A nanobody against a Gemmiger acyl carrier protein

The surface this nanobody covers lies mainly along the C-terminal helix and tail of an acyl carrier protein from Gemmiger, and takes in the nearby N-terminus. All structures and binding effects here are computed predictions and should not be taken as experimental results.

The target sequence: MQYNDLLEILAEQFDCEPDDLTEDTDLTEDLGADELDATELAWNVGEGIGREVPQEDMAACRTVGDVWRYICENTWHTAQGSF

The starting nanobody: EVQLVESGGGLVQPGGSLRLSCAASGRTSDIYMYGWFRQAPGKGRELVASIPWDNDLTYYPDSVEGRFTISRDNAKRMVYLQMNSLRAEDTAVYYCAALVEIAPGTYVIYWGQGTQVTVSS

Modelled complex:
Amino acid sequence: MQYNDLLEILAEQFDCEPDDLTEDTDLTEDLGADELDATELAWNVGEGIGREVPQEDMAACRTVGDVWRYICENTWHTAQGSF
Amino acid sequence: EVQLVESGGGLVQPGGSLRLSCAASGRTSDIYMYGWFRQAPGKGRELVASIPWDNDLTYYPDSVEGRFTISRDNAKRMVYLQMNSLRAEDTAVYYCAALVEIAPGTYVIYWGQGTQVTVSS
């Protein structure tokens, strides 16, 4: 999953343009994310990386950059054989 | 296949600085992310820095945040780790790593041989 793929997921979910998003964009304060949005985002990210993502992991992410860093760290752990 | 060769390890005083280098060769166009890992005696291999091939959205764990900086030069096929304010607990073998997507959702890690960093007075 590429960074631009994450921007497209967020843009579709929050009805905005990918170009309006930066790593510092706040999911709650800037995009208005709630508990249901965290659940939907966890599902969409999980589809993108090929594994289940717990809702609480997405709910712990504050910004777009936090979601991307979660994806990156999780990808390293999966490749190391952590399932 | 990707080959990685680290250099720049050594002995340094607490509070000192050290810069590690990693030369990548082979199918480097397939690299998704670069990383630096470390392994202290009796411990597992720990990710200490990560950088994607196509952007600068870096990752660091809290233990090194603000002290370590990963960078890359794609034209030279080089990855670097700048380590500042070194502490005794930073003593470890440091490994350069390349993450390659070999199929959708399937990744493999290529490792370098490791370079020793020792922080001691």

Numbering runs sequentially along each chain and follows no antibody scheme. At the start, binder Met33, Phe37, Leu47, Ser50, Ala97, Leu99 and Ile109 gather around target Trp76, while CDR2 lies against target Trp68, Arg69 and Glu73. Every edit is to the binder, and each trial builds on the best design so far.

Trial 1 puts valine in place of Gly35, histidine in place of Tyr107 and tyrosine in place of Ile109. Gly35 grazes target Trp76, Tyr107 touches target Met1, Thr75 and Ala79, and Ile109 rests on target Trp76, Ala79 and Gln80. By the model's reckoning, the variant is a far weaker binder than the starting design. No reliable pose emerges. Two larger side chains may crowd the target's tryptophan, but the edits cannot be separated.

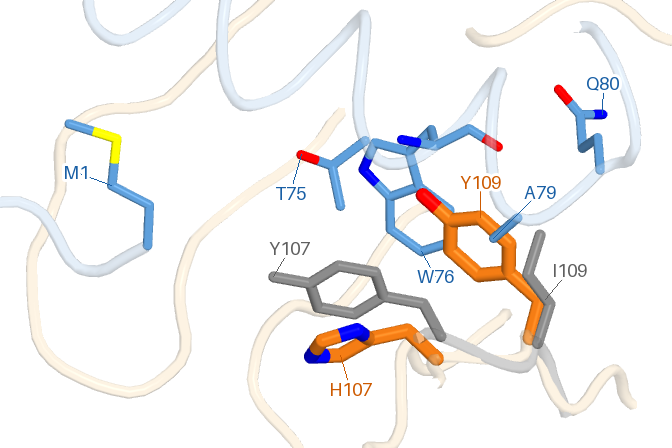
Histidine in place of Tyr107 and tyrosine in place of Ile109, overlaid on the earlier pose near target Trp76 and Ala79, with old side chains gray, new ones orange and target residues blue. Dashes in these pictures mark polar contacts in a single prediction; the text counts only contacts that most of the models share.

Trial 2 puts glutamine in place of Tyr32, a CDR1 residue that lies against target Met1 and Gln2 and hydrogen-bonds to the Met1 backbone. The binder bearing it is predicted to stick better than the starting design, so the edit is kept. The glutamine only brushes target Met1, and the contacts do not explain the gain. Perhaps a flexible polar group suits this exposed chain end better than a ring.

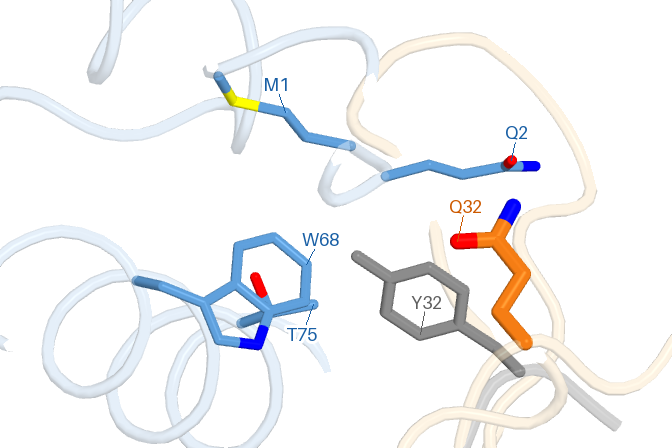
Glutamine in place of Tyr32, with target Met1 and Gln2.

Trial 3 puts valine in place of Gly35 and isoleucine in place of Ser50. The glycine sits at the edge of target Trp76, and the serine hydrogen-bonds to it. With the best design so far as the baseline, the pair lowers predicted affinity. Val35 now meets that tryptophan, while Ile50 leans on target Cys72 and the hydrogen bond is gone. Added nonpolar bulk probably fails to repay the loss of a partner for the indole nitrogen.

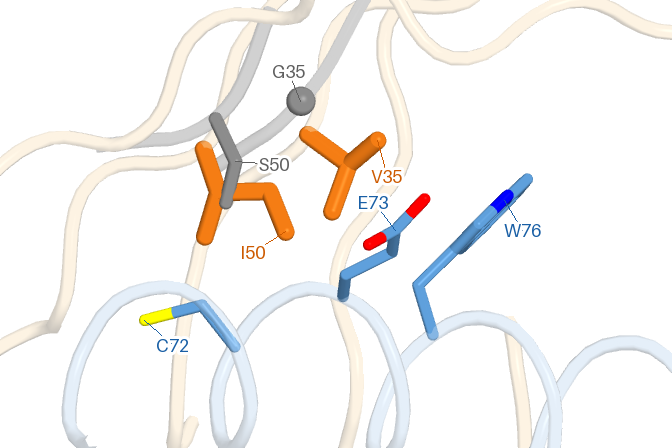
Isoleucine in place of Ser50 and valine in place of Gly35, with target Cys72 and Trp76.

Trial 4 puts aspartate in place of Gly35, tyrosine in place of Asn55 and proline in place of Tyr59. Gly35 skims target Trp76, and Asn55 skims target Tyr3 and Trp68. Tyr59 lies on target Arg69 and hydrogen-bonds to Glu73. Modelled binding drops sharply, and the complex cannot be placed with confidence. Burying a charge and removing the tyrosine's contacts are both plausible causes.

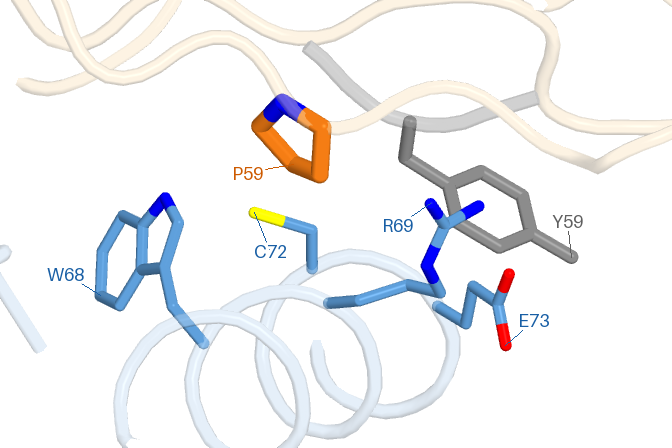
Proline in place of Tyr59, with target Arg69 and Glu73.

Trial 5 puts leucine in place of Tyr34, which hardly reaches target Trp76, and phenylalanine in place of Leu57, which nestles among target Tyr3, Glu23 and Trp68. The model makes this a weaker binder than the best design so far. Phe57 keeps those neighbours but loses a backbone hydrogen bond to target Trp68, and binder Tyr59 loses its bond to target Glu73. The larger ring may nudge CDR2 out of position.

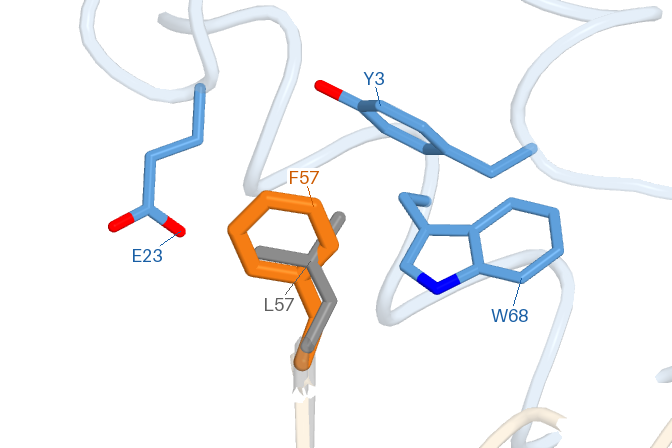
Phenylalanine in place of Leu57, with target Tyr3, Glu23 and Trp68.

Trial 6 puts isoleucine in place of Met33 and alanine in place of Leu99. Both original residues press against target Thr75 and Trp76, and the methionine also reaches Cys72. This binder is predicted to stick far worse than the best design so far, with no dependable pose. Shortening both side chains probably hollows out the hydrophobic centre of the interface.

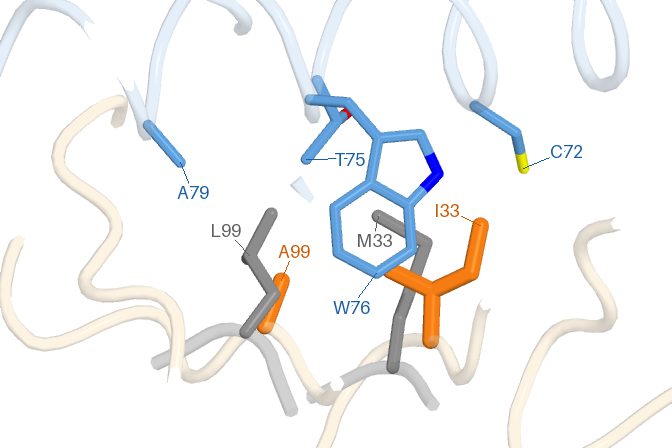
Isoleucine in place of Met33 and alanine in place of Leu99, with target Cys72, Thr75 and Trp76.

Trial 7 puts isoleucine in place of Pro52, which rests on target Trp68. Against the best design so far, this single edit greatly lowers predicted affinity. There is no trustworthy pose to inspect, but the compact proline may shape CDR2 in a way that a bulky, branched residue cannot.

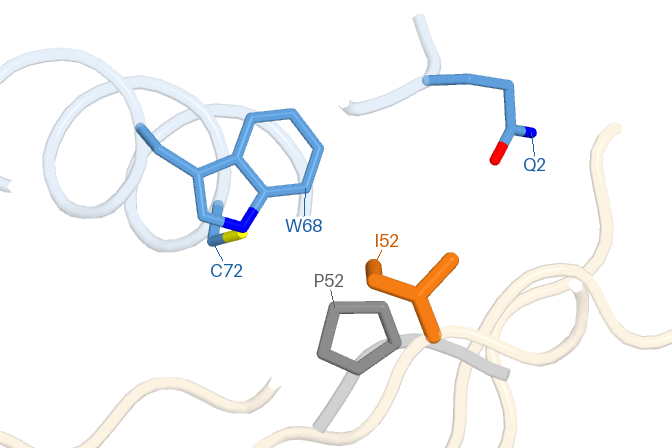
Isoleucine in place of Pro52, with target Trp68 and Cys72.

Trial 8 puts lysine in place of Asn55, at the fringe of target Tyr3 and Trp68. Binding drops steeply, per the model. The lysine settles against target Tyr3, but binder Met33, Phe37 and Ser50 lose their packing with target Thr75, Gln80 and Trp76, respectively. Altering the CDR2 turn may unsettle the wider interface, though the contacts hardly explain so large a loss.

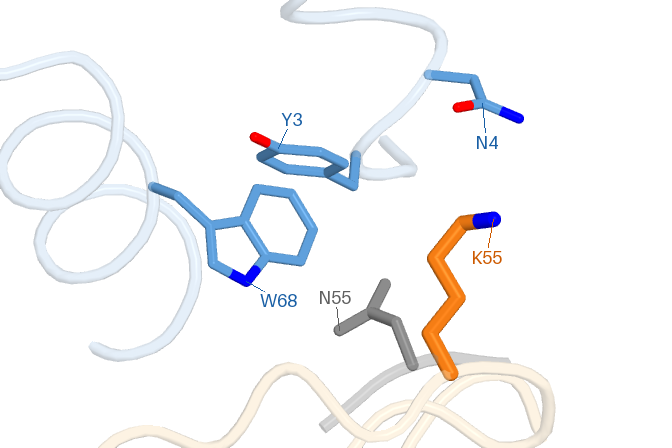
Lysine in place of Asn55, with target Tyr3 and Trp68.

Trial 9 puts histidine in place of Leu57, among target Tyr3, Glu23 and Trp68, and leucine in place of Ile102, a CDR3 residue with no lasting target contact. By the model's reckoning, the variant is a stronger binder than the best design so far, and both edits are carried forward. His57 preserves the packing and the backbone hydrogen bond while adding a hydrogen bond to target Glu23. Leu102 stays clear of the target, so giving that carboxylate a partner is the likelier explanation, although neither edit is tested alone.

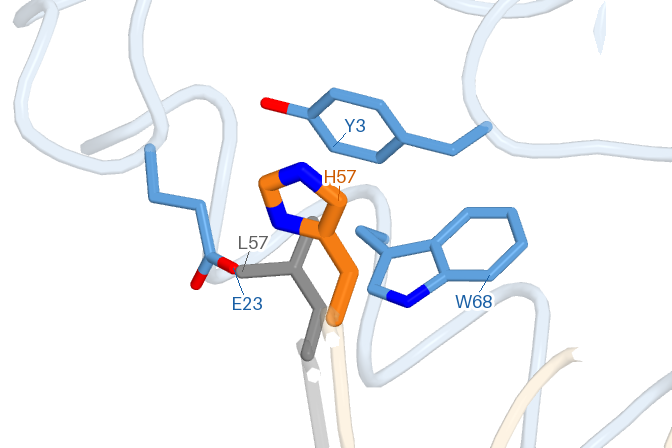
Histidine in place of Leu57, with target Tyr3, Glu23 and Trp68.

Trial 10 puts valine in place of His57, proline in place of Tyr59 and phenylalanine in place of Gly105. His57 and Tyr59 hydrogen-bond to target Glu23 and Glu73, while Gly105 passes lightly over target Ile49 and Gly50. This binder is expected to stick worse than the best design so far. All three new residues pack against the target, but both bonds to the glutamates disappear, which suggests that nonpolar contact is a poor substitute for them.

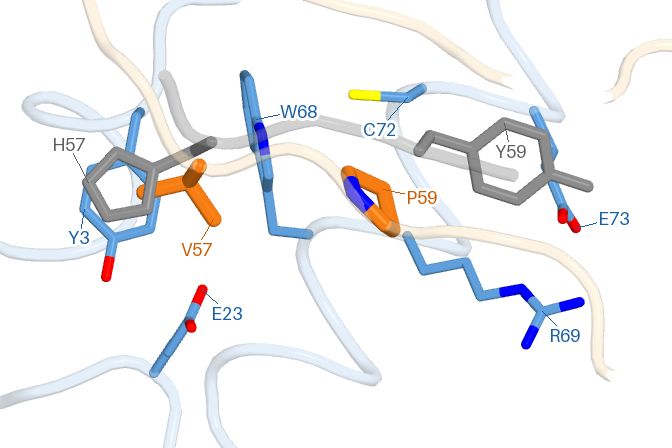
Valine in place of His57 and proline in place of Tyr59, with target Glu23, Trp68 and Glu73.

Trial 11 puts tyrosine in place of Ser50, the hydrogen-bond partner of target Trp76, and aspartate in place of Pro52, which now only grazes target Trp68. Relative to the best design so far, the pair lowers computed affinity. Tyr50 bonds to the backbone of target Arg69 and Asp52 to target Trp68, but the serine's bond is lost, as is the backbone bond between binder His57 and target Trp68. The new bonds seem to cost a better-fitting arrangement.

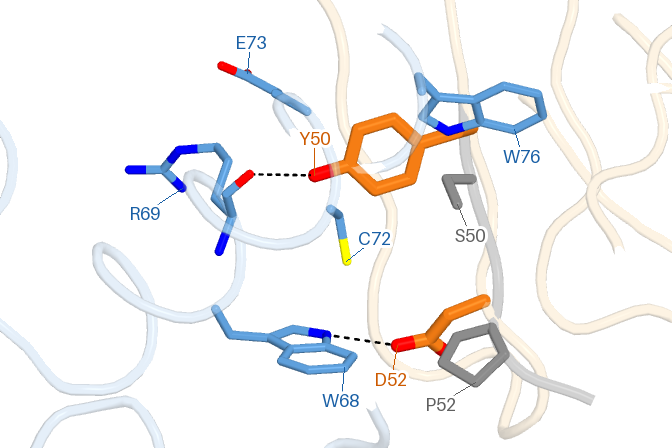
Tyrosine in place of Ser50 and aspartate in place of Pro52, with target Trp68, Arg69 and Trp76.

Trial 12 puts glutamate in place of Tyr59, which spans target Arg69, Cys72 and Glu73, and phenylalanine in place of Leu99, which covers target Thr75, Trp76 and Ala79. Predicted binding falls a long way, leaving no convincing pose. The glutamate removes a ring and may be repelled by target Glu73, though the phenylalanine could contribute too.

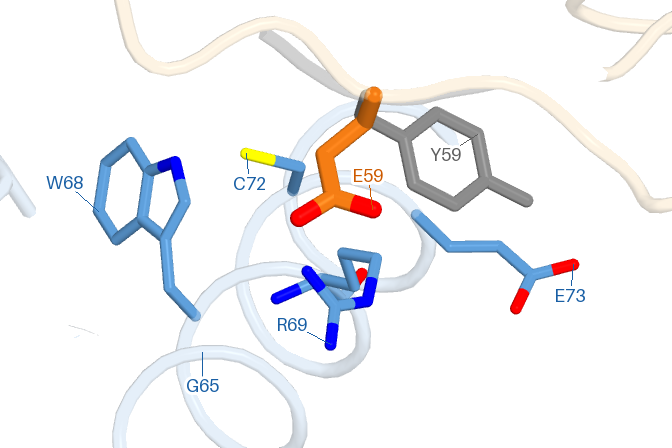
Glutamate in place of Tyr59, overlaid on the earlier pose with target Arg69, Cys72 and Glu73.

Trial 13 puts valine in place of Tyr107 and methionine in place of Ile109. Between them, these CDR3 residues cover target Thr75, Trp76, Thr78, Ala79 and Gln80. The model finds a much weaker binder than the best design so far and cannot settle on a pose. Losing a broad ring while trading a branched side chain for a flexible one may loosen the grip on the helix end.

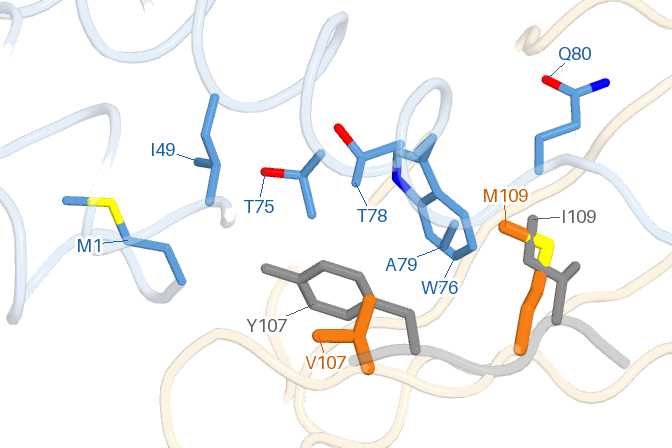
Valine in place of Tyr107 and methionine in place of Ile109, with target Thr75, Trp76, Ala79 and Gln80.

Trial 14 puts leucine in place of Trp53, which brushes target Gln2, and methionine in place of Ala98, which brushes target Trp76. The resulting binder is predicted to stick less well than the best design so far. Neither new side chain gains a firm contact, and binder Met33 parts from target Thr75. The effect may be indirect, through the nanobody's own packing.

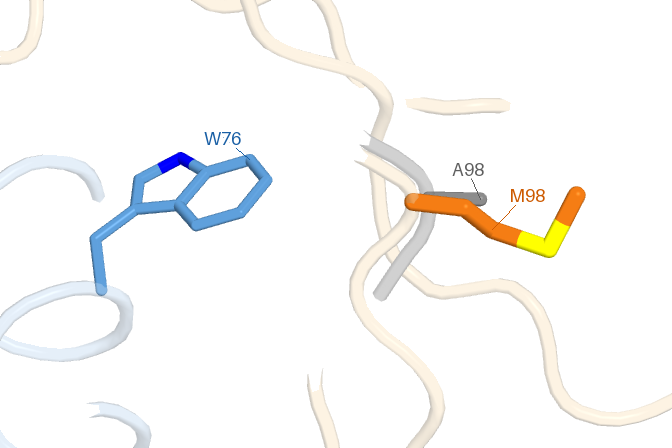
Methionine in place of Ala98, with target Trp76.

Trial 15 puts phenylalanine in place of both Tyr59, the hydrogen-bond partner of target Glu73, and Leu99, which lies over target Thr75, Trp76 and Ala79. Taking the best design so far as the baseline, the edits lower predicted affinity. Both rings retain the old neighbours, but Phe59 has no hydroxyl for the glutamate, and binder Ser50 loses its bond to target Trp76. Trial 12 shares Phe99 and suffers more, so position 59 appears to prefer a ring to a carboxylate.

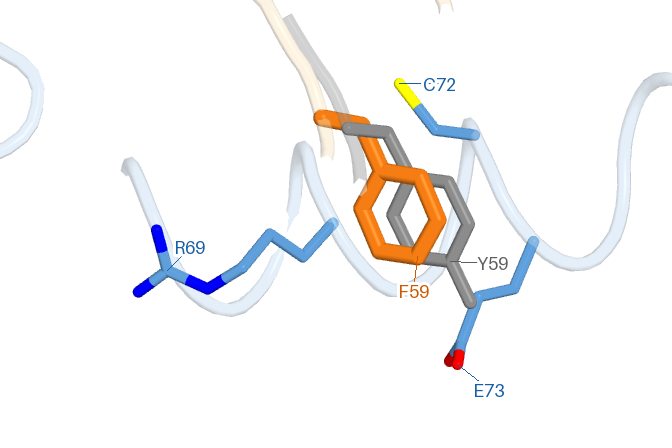
Phenylalanine in place of Tyr59, with target Arg69, Cys72 and Glu73.

Trial 16 puts tyrosine in place of Trp53, just within reach of target Gln2, and glutamate in place of Asp54, which has no stable target contact. Modelled binding rises above the best design so far, and both edits stay. Neither new residue holds onto the target, so the contacts leave this gain unexplained.

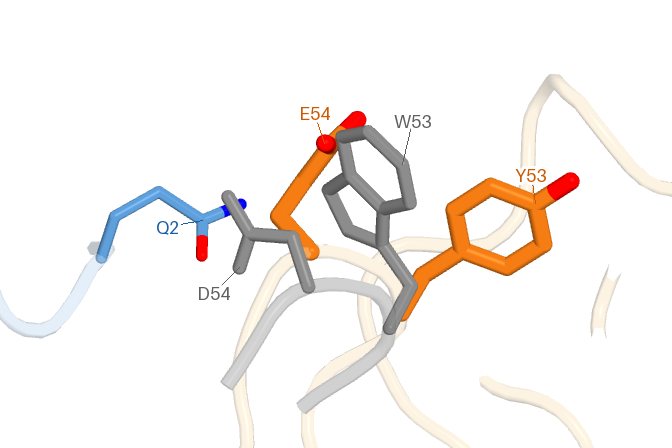
Tyrosine in place of Trp53 and glutamate in place of Asp54, with target Gln2.

Trial 17 puts phenylalanine in place of Asn55, asparagine in place of Tyr107 and alanine in place of Ile109. Asn55 skims target Tyr3. Tyr107 bonds to the backbone of target Ile49 and, with binder Ile109, covers the helix end. The model reckons this a far weaker binder than the best design so far. Phe55 meets target Gln2 and Asn4, and both new CDR3 residues make backbone bonds with target Gln80. However, target Trp76 loses its contact with binder Leu47 and its bond to binder Ser50, and the smaller CDR3 side chains may fill the interface poorly.

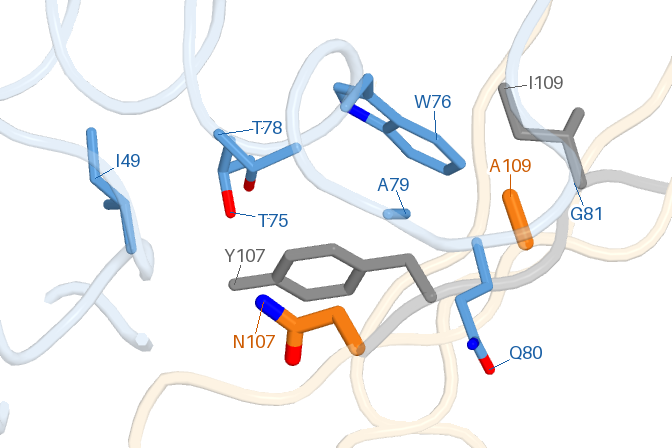
Asparagine in place of Tyr107 and alanine in place of Ile109, with target Trp76, Ala79 and Gln80.

Trial 18 puts asparagine in place of Gly35, histidine in place of Tyr107 and isoleucine in place of Val108. Gly35 borders target Trp76, Tyr107 touches target Ile49, Thr75, Thr78 and Ala79, and Val108 makes no consistent contact. This binder is predicted to stick better than the best design so far, and the edits are kept. The pose shifts, with binder Met33 and Leu47 leaving target Trp76 and the methionine moving onto target Trp68 and Cys72. His107 lies against target Ile49, Thr75 and Ala79 and bonds to the backbones of Met1 and Gln80, while binder Asn35 and Ile108 make little or no contact. The gain may come from this reseating, and no single edit can claim it.

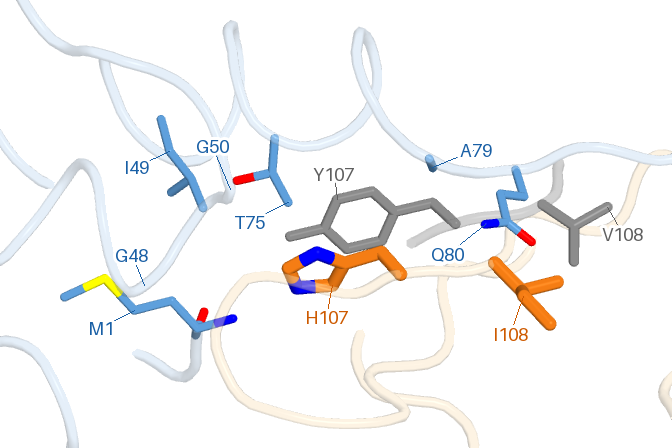
Histidine in place of Tyr107 and isoleucine in place of Val108, with target Met1, Ile49 and Gln80.

The design from trial 18 is the best overall. It combines the edits of trials 2, 9, 16 and 18, has a confidently modelled interface, and is predicted to bind far better than the start.

Its sequence: EVQLVESGGGLVQPGGSLRLSCAASGRTSDIQMYNWFRQAPGKGRELVASIPYENDHTYYPDSVEGRFTISRDNAKRMVYLQMNSLRAEDTAVYYCAALVELAPGTHIIYWGQGTQVTVSS

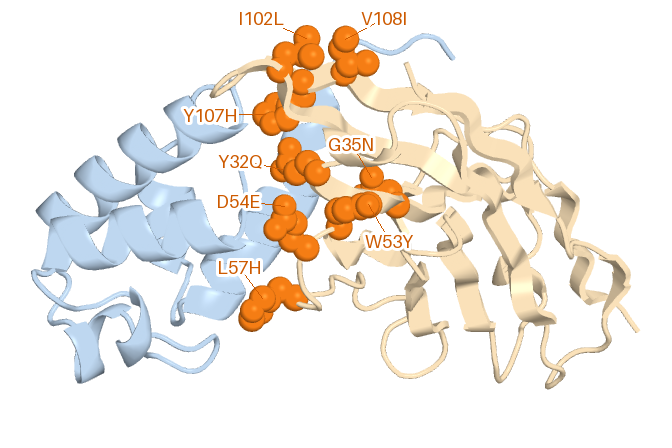
The final complex, with the target pale blue, the binder pale orange and side chains that differ from the start as orange spheres.

On this target, the predictions favor rings that both pack and hydrogen-bond: binder His57 for target Glu23, binder Tyr59 for target Glu73, and histidine or tyrosine at binder position 107 near the helix end. They also favor keeping the binder's hydrophobic Met33, Phe37, Leu99 and Ile109 along the helix and tail, and glutamine over tyrosine at position 32. The framework helps in the final pose, where binder Asp62 and Glu65 form salt bridges with target Arg69, and binder Arg45, Tyr95 and Trp111 surround target Phe83.

The clearest things to avoid are isoleucine at binder position 52 and lysine at 55, each tested alone. Combined edits also argue against bulk in place of Ser50, shrinking the CDR3 contact residues to small side chains, and giving up hydrogen bonds to the target's glutamates for extra nonpolar contact.